Designing a nanobody against formate dehydrogenase subunit delta

The site on this gammaproteobacterial formate dehydrogenase delta subunit is a largely helical surface where greasy side chains lie among amides and charges. A binder has to cover the leucines and valines without burying their polar neighbors unpaired, since those groups give up water when the proteins meet. All structures and outcomes here are computed, not measured: binding effects are predicted by scoring modelled interfaces.

Target sequence: MSEQQLSNLIKMLEQIIANNLHQGEAAEVAEVAATHVHNFWARSMKQLIINLANTHPEQLSTVALQAVVLLQAKSVGQPASFNP

Starting nanobody sequence: QVQLQESGGGLVQPGGSLRLSCAASGLTFSDYVMGWFRQAPGKEREFVAMISWSRGYTDYADSVKGRFTISRDNGKNTVYLQMDSLKPEDTAVYYCAAFGYTPDGDGGFGLLESWGQGTQVTVSS

Here is the predicted structure of the unmutated complex.
Amino acid sequence: MSEQQLSNLIKMLEQIIANNLHQGEAAEVAEVAATHVHNFWARSMKQLIINLANTHPEQLSTVALQAVVLLQAKSVGQPASFNP
Amino acid sequence: QVQLQESGGGLVQPGGSLRLSCAASGLTFSDYVMGWFRQAPGKEREFVAMISWSRGYTDYADSVKGRFTISRDNGKNTVYLQMDSLKPEDTAVYYCAAFGYTPDGDGGFGLLESWGQGTQVTVSS
């Protein structure tokens, strides 16, 4: 069940990327995808895809990994524990 | 190990300008997304600006658009924040941060997040 949930999130992210390839280079596509995920995905979904990038990065395309790095940066403001 | 050191903060009058710098070491700088964040007393740390990898895609918080400009010099391993038209509400500690990714085979680590110690910006008459 959690494996199916993660598979679905991967497919959703890769579909957002595929639908936005016309935006430009990989970094521009990653920014559009990260902005969409940041604005429209539930907090739990965002946490799962960030965690996936930490634990199983091989399951994401290069552009998807770039999007998750940008998503992580956009999500700063409420650290779970002691800040830096 | 990654180290980030901010500089350029200080006291400035409303309408004034400051340029913040953040020198990075212990990393392949062009592989990192760099950002500026700020925290005013009694408030949560908030996003200010970020600049992607060596090619320089940028984004800004709505509150600073048109007034602040982020840039990077990959030859000097430095990211900058040019702050123009400063307002009292811009008063905060400004932090530099680096966000990146460790490839497979580097000991199994995923996303990286490193922070500087902060530099104070005070906008007051």
């Amino acid at each position: 069940m959690s494996e199916q949930q993660l598979s679905n999130l991967i497919k959703m992210l890769e579909q957002i990327i595929a639908n936005n390839l016309h935006q430009g280079e990989a970094a521009e596509v990653a920014e559009v995808a990260a902005t969409h995920v940041h604005n429209f995905w539930a907090r739990s979904m965002k946490q799962l895809i960030i965690n996936l990038a930490n634990t199983h990065p091989e399951q994401l395309s290069t552009v998807a990994l770039q999007a998750v790095v940008l998503l992580q940066a956009k999500s700063v403001g409420q650290p779970a524990s002691f800040n830096p | 190990q990654v180290q980030l050191q901010e500089s350029g903060g200080g006291l400035v009058q409303p309408g004034g300008s400051l340029r913040l710098s953040c020198a990075a070491s212990g990393l392949t700088f062009s592989d990192y997304v760099m950002g500026w964040f700020r925290q005013a007393p009694g408030k949560e740390r908030e996003f200010v600006a970020m600049i992607s990898w060596s090619r320089g895609y940028t984004d800004y918080a709505d509150s600073v658009k048109g007034r602040f400009t982020i840039s990077r010099d990959n030859g000097k391993n430095t990211v900058y924040l040019q702050m123009d038209s400063l307002k009292p509400e811009d008063t905060a500690v400004y932090y530099c941060a680096a966000f990146g990714y460790t490839p497979d085979g580097d000991g199994g680590f995923g996303l990286l997040e490193s922070w500087g110690q902060g530099t104070q910006v005070t906008v007051s008459s």

Numbering is sequential along each chain, not by an antibody scheme. At the start, the nanobody's V33, M50 and W53 together cover the target's V69 and L70, and its D59 forms a salt bridge with the target's K74. Its framework reaches the target's V76, while CDR3 spans the target's A53 to V76. Changes below are always in the binder, and the residues they touch are the target's.

Mutant 1. G110→S replaces a CDR3 glycine that grazes A53 and N54. Predicted affinity falls relative to the current lead, the starting design. The mutant cannot be placed reliably on the target. Glycine may supply a backbone shape or a close approach that even serine hinders.

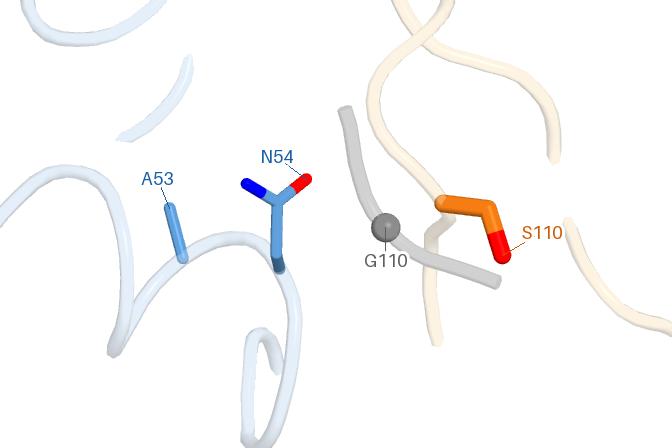
G110→S beside target A53 and N54, with the old side chain gray, the new one orange and target residues blue. Only one of the repeated predictions is pictured each time, with dashes for its possible hydrogen bonds; the description keeps to bonds found in a majority of the models.

Mutant 2. T102→S, G108→N and L112→P all lie in CDR3. T102 has no stable partner, G108 brushes N54, and L112 brushes Q72. Checked in silico, the set looks like a downgrade. No dependable binding mode emerges. Losing a glycine or adding a proline could reshape the loop, but the effects cannot be separated here.

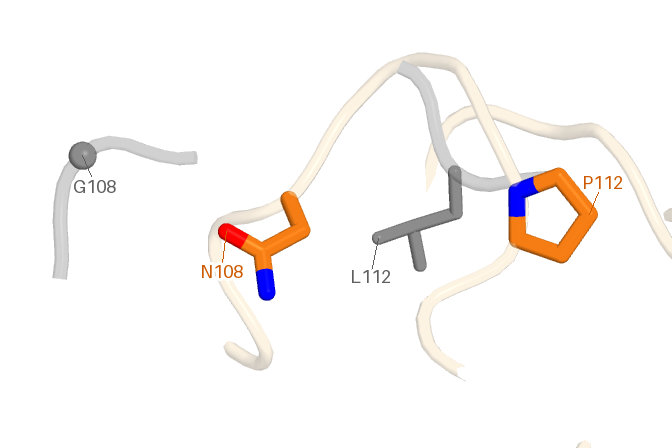
L112→P and G108→N, with no target residue close enough to draw.

Mutant 3. F99→H, G110→I and L111→Y also alter CDR3. F99 rests against Q72, A73 and V76, and G110 grazes A53 and N54. L111 lies on A53, N54 and Q72, with a backbone hydrogen bond to N54. Modelled association is strongly disfavored relative to the current lead. The docking is uncertain. A more polar ring at 99 and extra bulk at 110 and 111 could each disturb the fit.

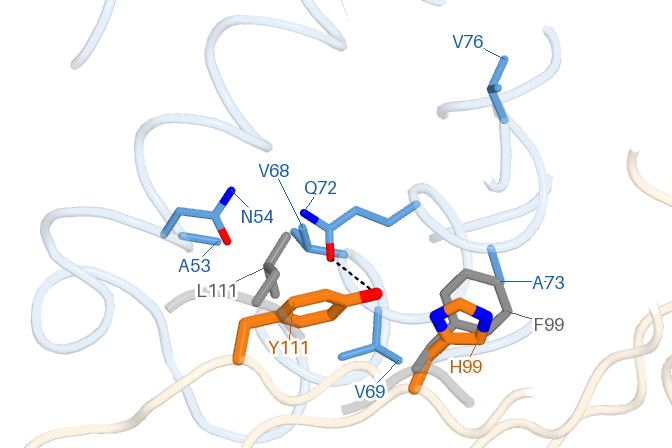
L111→Y and F99→H among target A53, N54, Q72, A73 and V76.

Mutant 4. In CDR3, P103→K replaces a proline with no lasting contact, and E113→Q replaces a glutamate hydrogen-bonded to Q72. Predicted affinity rises, and this mutant becomes the current lead. K103 lies along L65 and hydrogen-bonds to the backbone of L60, while Q113 only skims Q72. The binder's Y101 gains Q66, and its F99 loses Q72. Lysine plausibly suits this spot because its carbon chain can cover leucine while its amine reaches a carbonyl, though neither change is tested alone.

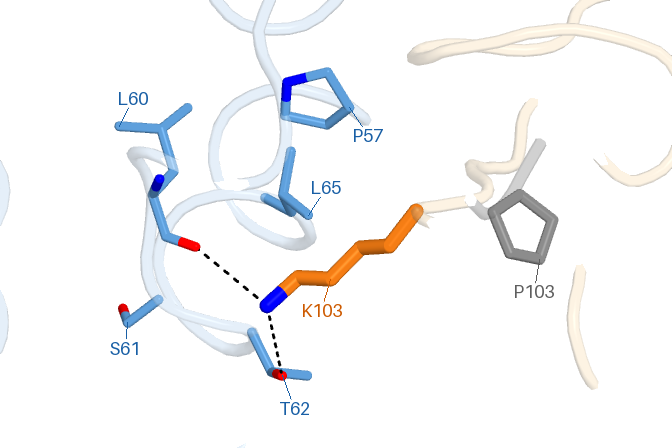
P103→K beside target P57, L60, S61, T62 and L65.

Mutant 5. V33→K in CDR1 replaces a valine seated on V69 and L70. D59→W in CDR2 replaces the salt-bridge partner of K74, and Y101→V in CDR3 replaces a ring covering L65, Q66 and V69. In silico, this looks like a large downgrade. No trustworthy complex is found. Putting charge on a greasy patch, breaking an ion pair and shrinking a broad contact are all possible causes.

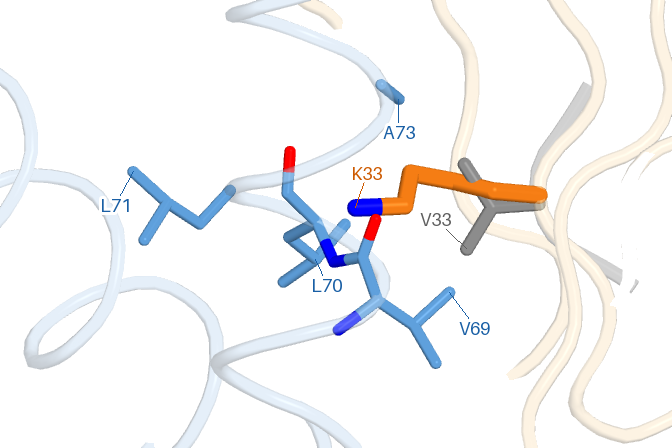
V33→K laid onto the earlier design's pose, near target V69, L70, L71 and A73.

Mutant 6. G100→R puts a long, charged side chain at a CDR3 position that just reaches V69. Association is predicted to be disfavored relative to the current lead. The arginine finds no consistent partner, and the nanobody shifts. It gains contacts with G77, K74 and E31, but its V33 leaves V69, its F37 leaves V76, and its K103 loses the bond to L60. This version of the loop seems to accommodate arginine poorly.

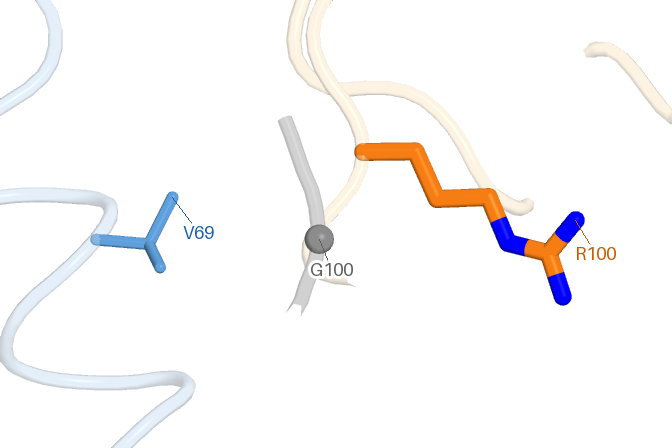
G100→R near target V69.

Mutant 7. D31→N neutralizes a CDR1 aspartate that has no persistent contact with the target. Computed affinity rises, and the change joins the current lead. N31 has no persistent contact either, so the contacts do not explain the gain. An effect on loop shape or long-range electrostatics is possible.

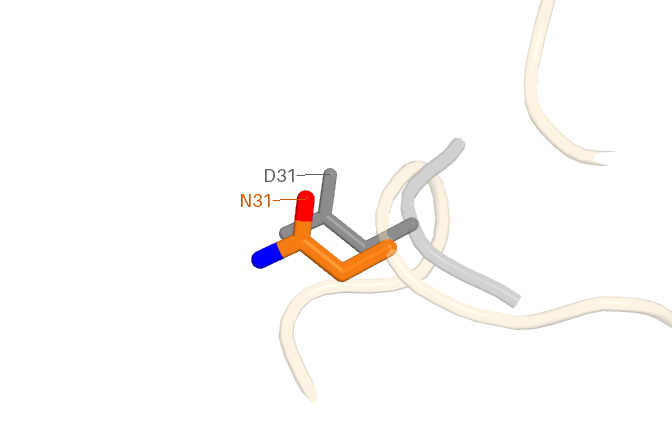
D31→N, with no target residue close enough to draw.

Mutant 8. G100→R is now made in the lead carrying N31, where the glycine still grazes V69. The modelled result is a large downgrade. Arginine again lacks a partner, and the binder moves. Its F37 gains G77 and its W53 gains A30 and E31, but its M50 leaves K74. The hydrogen bonds from K103 to the L60 backbone and from G110 to the N54 backbone also disappear. The new contacts apparently fail to repay these losses.

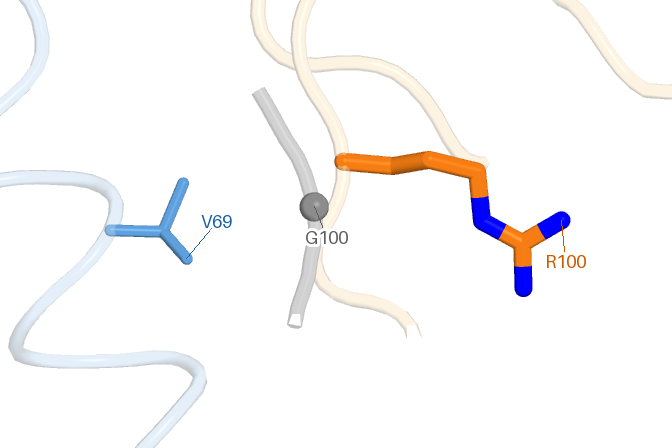
G100→R beside target V69.

Mutant 9. Y57→I replaces a CDR2 tyrosine that began against E28 and E31 but has no regular contact in the current lead. Predicted association is on par with that lead, which stays. I57 settles against A27, E28 and E31, and the binder's L111 picks up V69. Nonpolar contact beside exposed glutamates may simply be worth little.

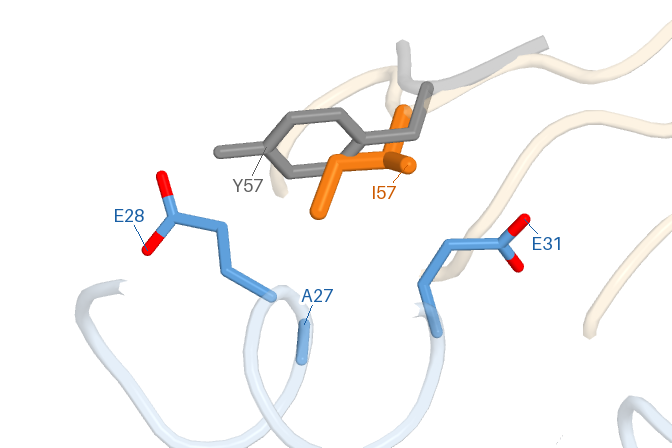
Y57→I against target A27, E28 and E31.

Mutant 10. V33→I enlarges the CDR1 residue on V69 and L70. In CDR3, K103→Y replaces the lysine touching L60 and L65. L111→N replaces a leucine nestled among I50, A53, N54, V68 and Q72. Predicted affinity falls sharply, and the model cannot settle on a placement. Asparagine is probably a poor match for that largely nonpolar niche, though the lost amine or crowding at 33 could also contribute.

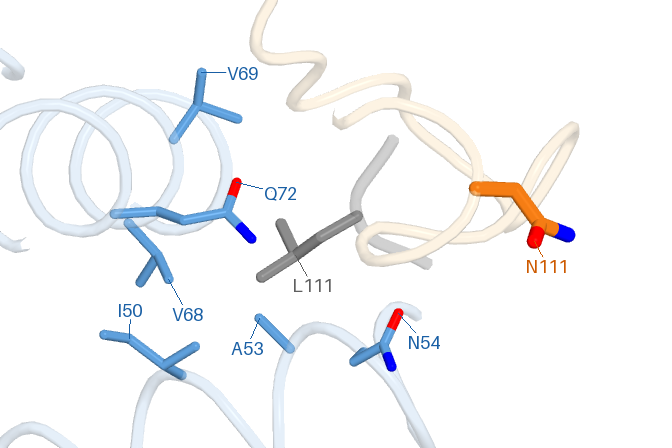
L111→N laid onto the earlier design's pose, among target I50, A53, N54, V68, V69 and Q72.

Mutant 11. Y57→I and G100→R are combined with F109→P in CDR3. Y57 has no firm contact, G100 grazes V69, and F109 grazes N54. Checked in silico, the combination looks like an upgrade, and all three changes enter the current lead. I57 meets A27, E28 and E31, while R100 and P109 only brush V69 and N54. The binder's W53 loses A27, and its D59 comes near the like-charged E31. These contacts do not explain the gain. Since I57 alone is neutral and R100 alone unfavorable, proline may shape the loop to accommodate arginine, but it is never tested by itself.

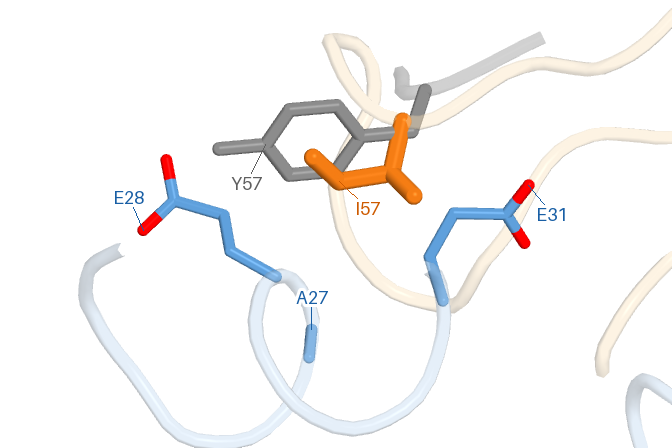
Y57→I beside target A27, E28 and E31.

Mutant 12. G108→N, now alone, replaces the CDR3 glycine that skims N54. Modelled association is strongly disfavored relative to the current lead. N108 finds no stable partner. The binder's R55 gains a salt bridge to E28, and its P109 meets P57. However, its K103 lets go of L60 and L65, and its G110 loses the backbone-to-backbone bond with N54. Glycine probably permits a turn that positions both residues.

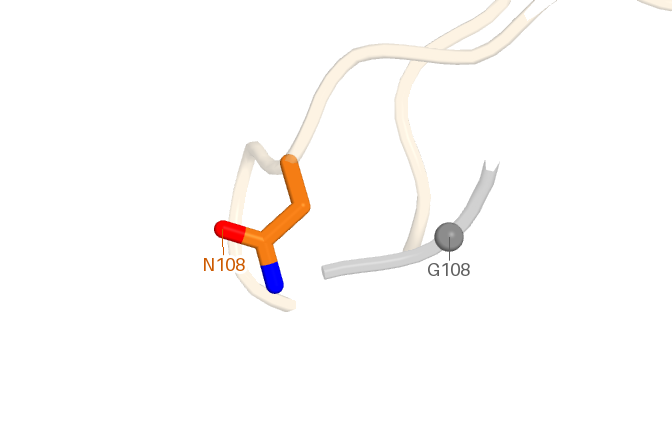
G108→N, with the old binder laid onto the new pose and no target residue close enough to draw.

Mutant 13. L112→Y replaces a CDR3 leucine with no sustained contact in the current lead. Predicted affinity falls. The tyrosine makes no sustained contact either. The binder's P109 gains P57, but its G110 loses its hydrogen bonding to N54, which suggests that the larger ring acts indirectly by moving the loop.

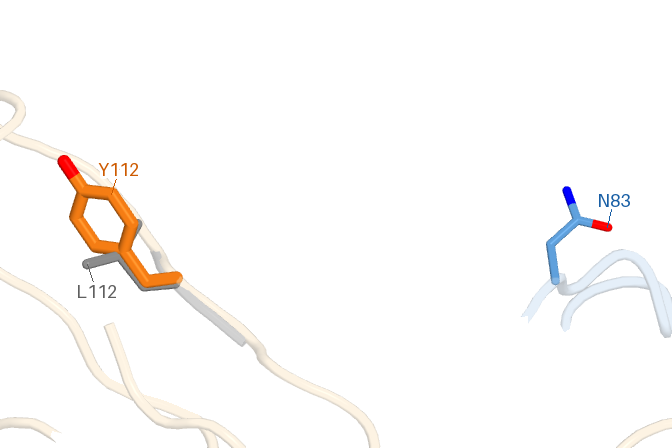
L112→Y near target N83.

Mutant 14. S52→K replaces a CDR2 serine lightly touching A27 and L70. In CDR3, F99→Y adds a hydroxyl to the ring on A73 and V76, and G110→D replaces the glycine whose backbone bonds to N54. In silico, this looks like a large downgrade, with no reliable docked structure. Any of the new polar groups might be crowded or buried unpaired. Every mutant replacing G110 fares worse, though only serine is tested alone.

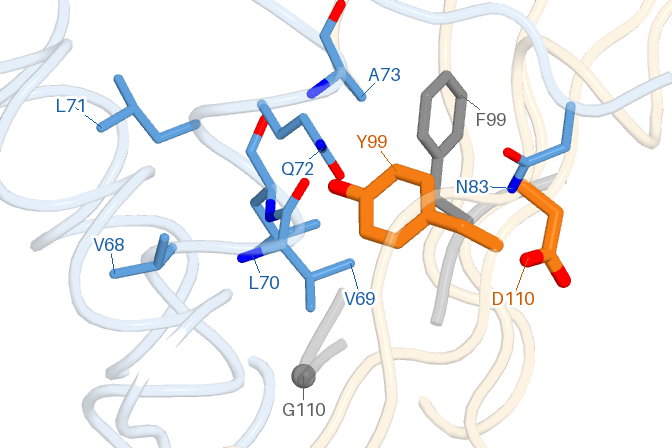
F99→Y and G110→D laid onto the earlier design's pose, near target V68, V69, Q72, A73 and N83.

Mutant 15. R55→V replaces a CDR2 arginine with no dependable partner, and G108→N again replaces the glycine grazing N54. Predicted association is strongly disfavored relative to the current lead. Neither new residue engages the target, and the binder's G110 loses a hydrogen bond to N54. G108→N is the likely cause, since it produces a large drop alone.

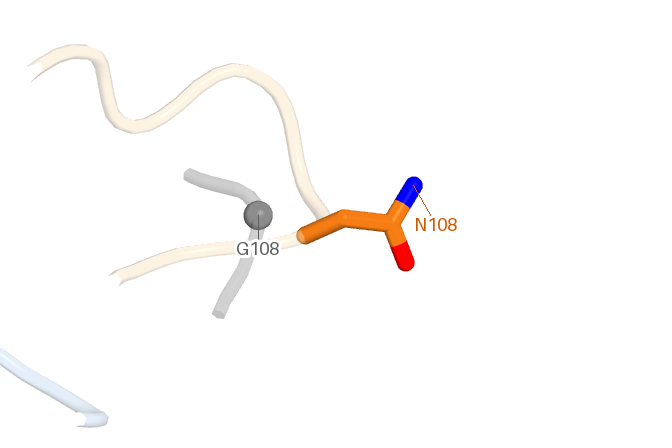
G108→N, with no target residue near enough to be shown.

Mutant 16. T102→S removes a methyl group from a CDR3 residue that now brushes P57. Computed affinity stays level, and the current lead is kept. Serine makes the same faint contact, so the methyl appears dispensable.

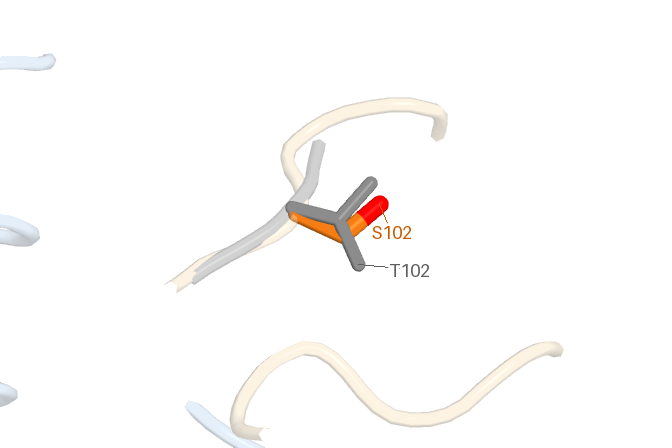
T102→S, with no target residue close enough to draw.

Mutant 17. K103→R replaces the CDR3 lysine that lies on L65 and bonds to the L60 backbone. In the model, this looks like a wash, and lysine stays. Arginine keeps those interactions, adds packing with P57 and T62, and hydrogen-bonds to T62 and the S61 backbone. The cost of stripping water from these groups may cancel the extra bonds.

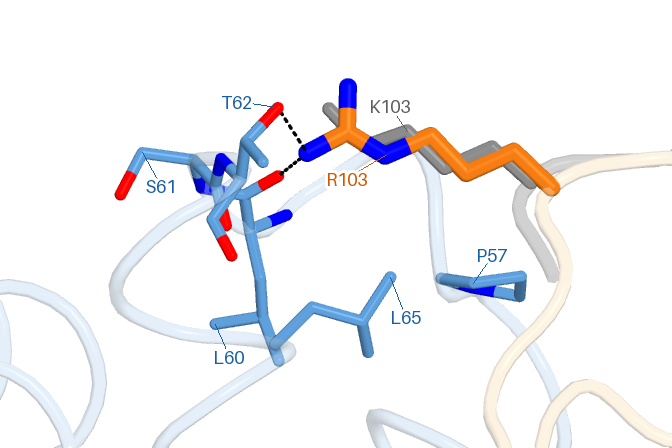
K103→R among target P57, L60, S61, T62 and L65.

Mutant 18. F29→H in CDR1 and R55→V in CDR2 replace residues with no regular target contact. Association is predicted to be disfavored relative to the current lead. H29 stays out of contact and V55 meets A27, but the binder's W53 loses V69 and L70. Either change might displace the tryptophan, trading broad hydrophobic coverage for a small contact.

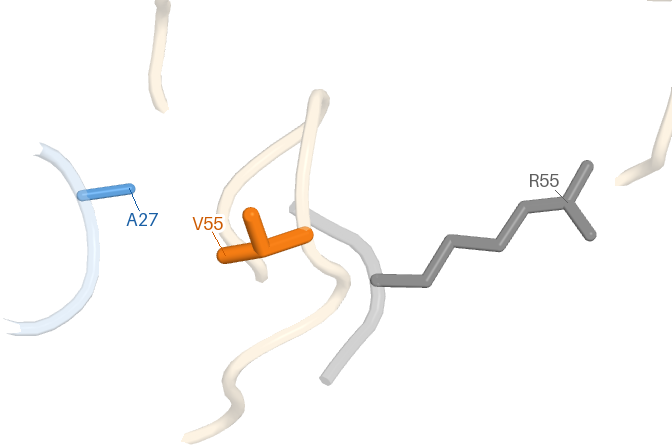
R55→V beside target A27.

The best design overall is mutant 11, which carries D31→N, Y57→I, G100→R, P103→K, F109→P and E113→Q. It is predicted to bind far better than the start, and its interface is modelled with confidence.

Final sequence: QVQLQESGGGLVQPGGSLRLSCAASGLTFSNYVMGWFRQAPGKEREFVAMISWSRGITDYADSVKGRFTISRDNGKNTVYLQMDSLKPEDTAVYYCAAFRYTKDGDGGPGLLQSWGQGTQVTVSS

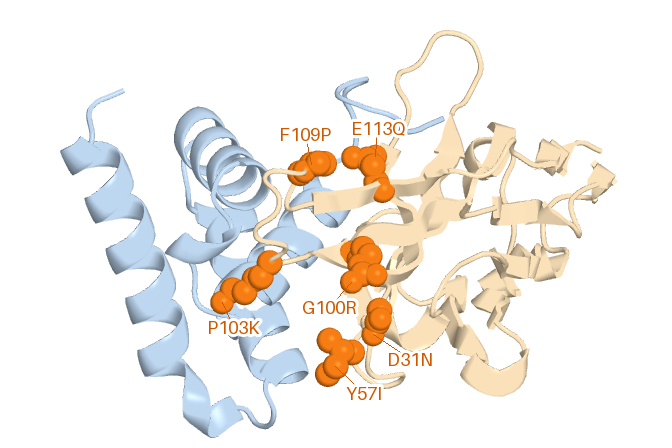
The final complex, with the target pale blue, the binder pale orange, and side chains that differ from the start as orange spheres.

The predictions favor a binder that covers this target's nonpolar surface and secures CDR3 with backbone-directed hydrogen bonds. The binder's V33, M50, W53 and Y101 cover the target from L65 to L70. Its F37, F99 and W115 gather around the target's V76, and its L111 sits by the target's I50 and A53. Hydrophobic or aromatic side chains appear to suit these positions, although the evidence comes from modelled contacts and combined changes.

For polar partners, the predictions favor a long, basic residue at binder position 103, where lysine and arginine do about equally well reaching the target's L60 backbone. The binder's D59 pairs with the target's K74, and the backbones of its G110 and L111 bond to the target's N54. Away from these anchors, asparagine is favored over aspartate at binder position 31, and position 102 accepts serine or threonine.

Within the binder, the models argue against replacing G108 or G110, putting tyrosine at 112, or adding R100 without the accompanying I57 and P109. Above all, they disfavor new peripheral contacts that come at the expense of the central packing or the bonds to the target's N54 and L60.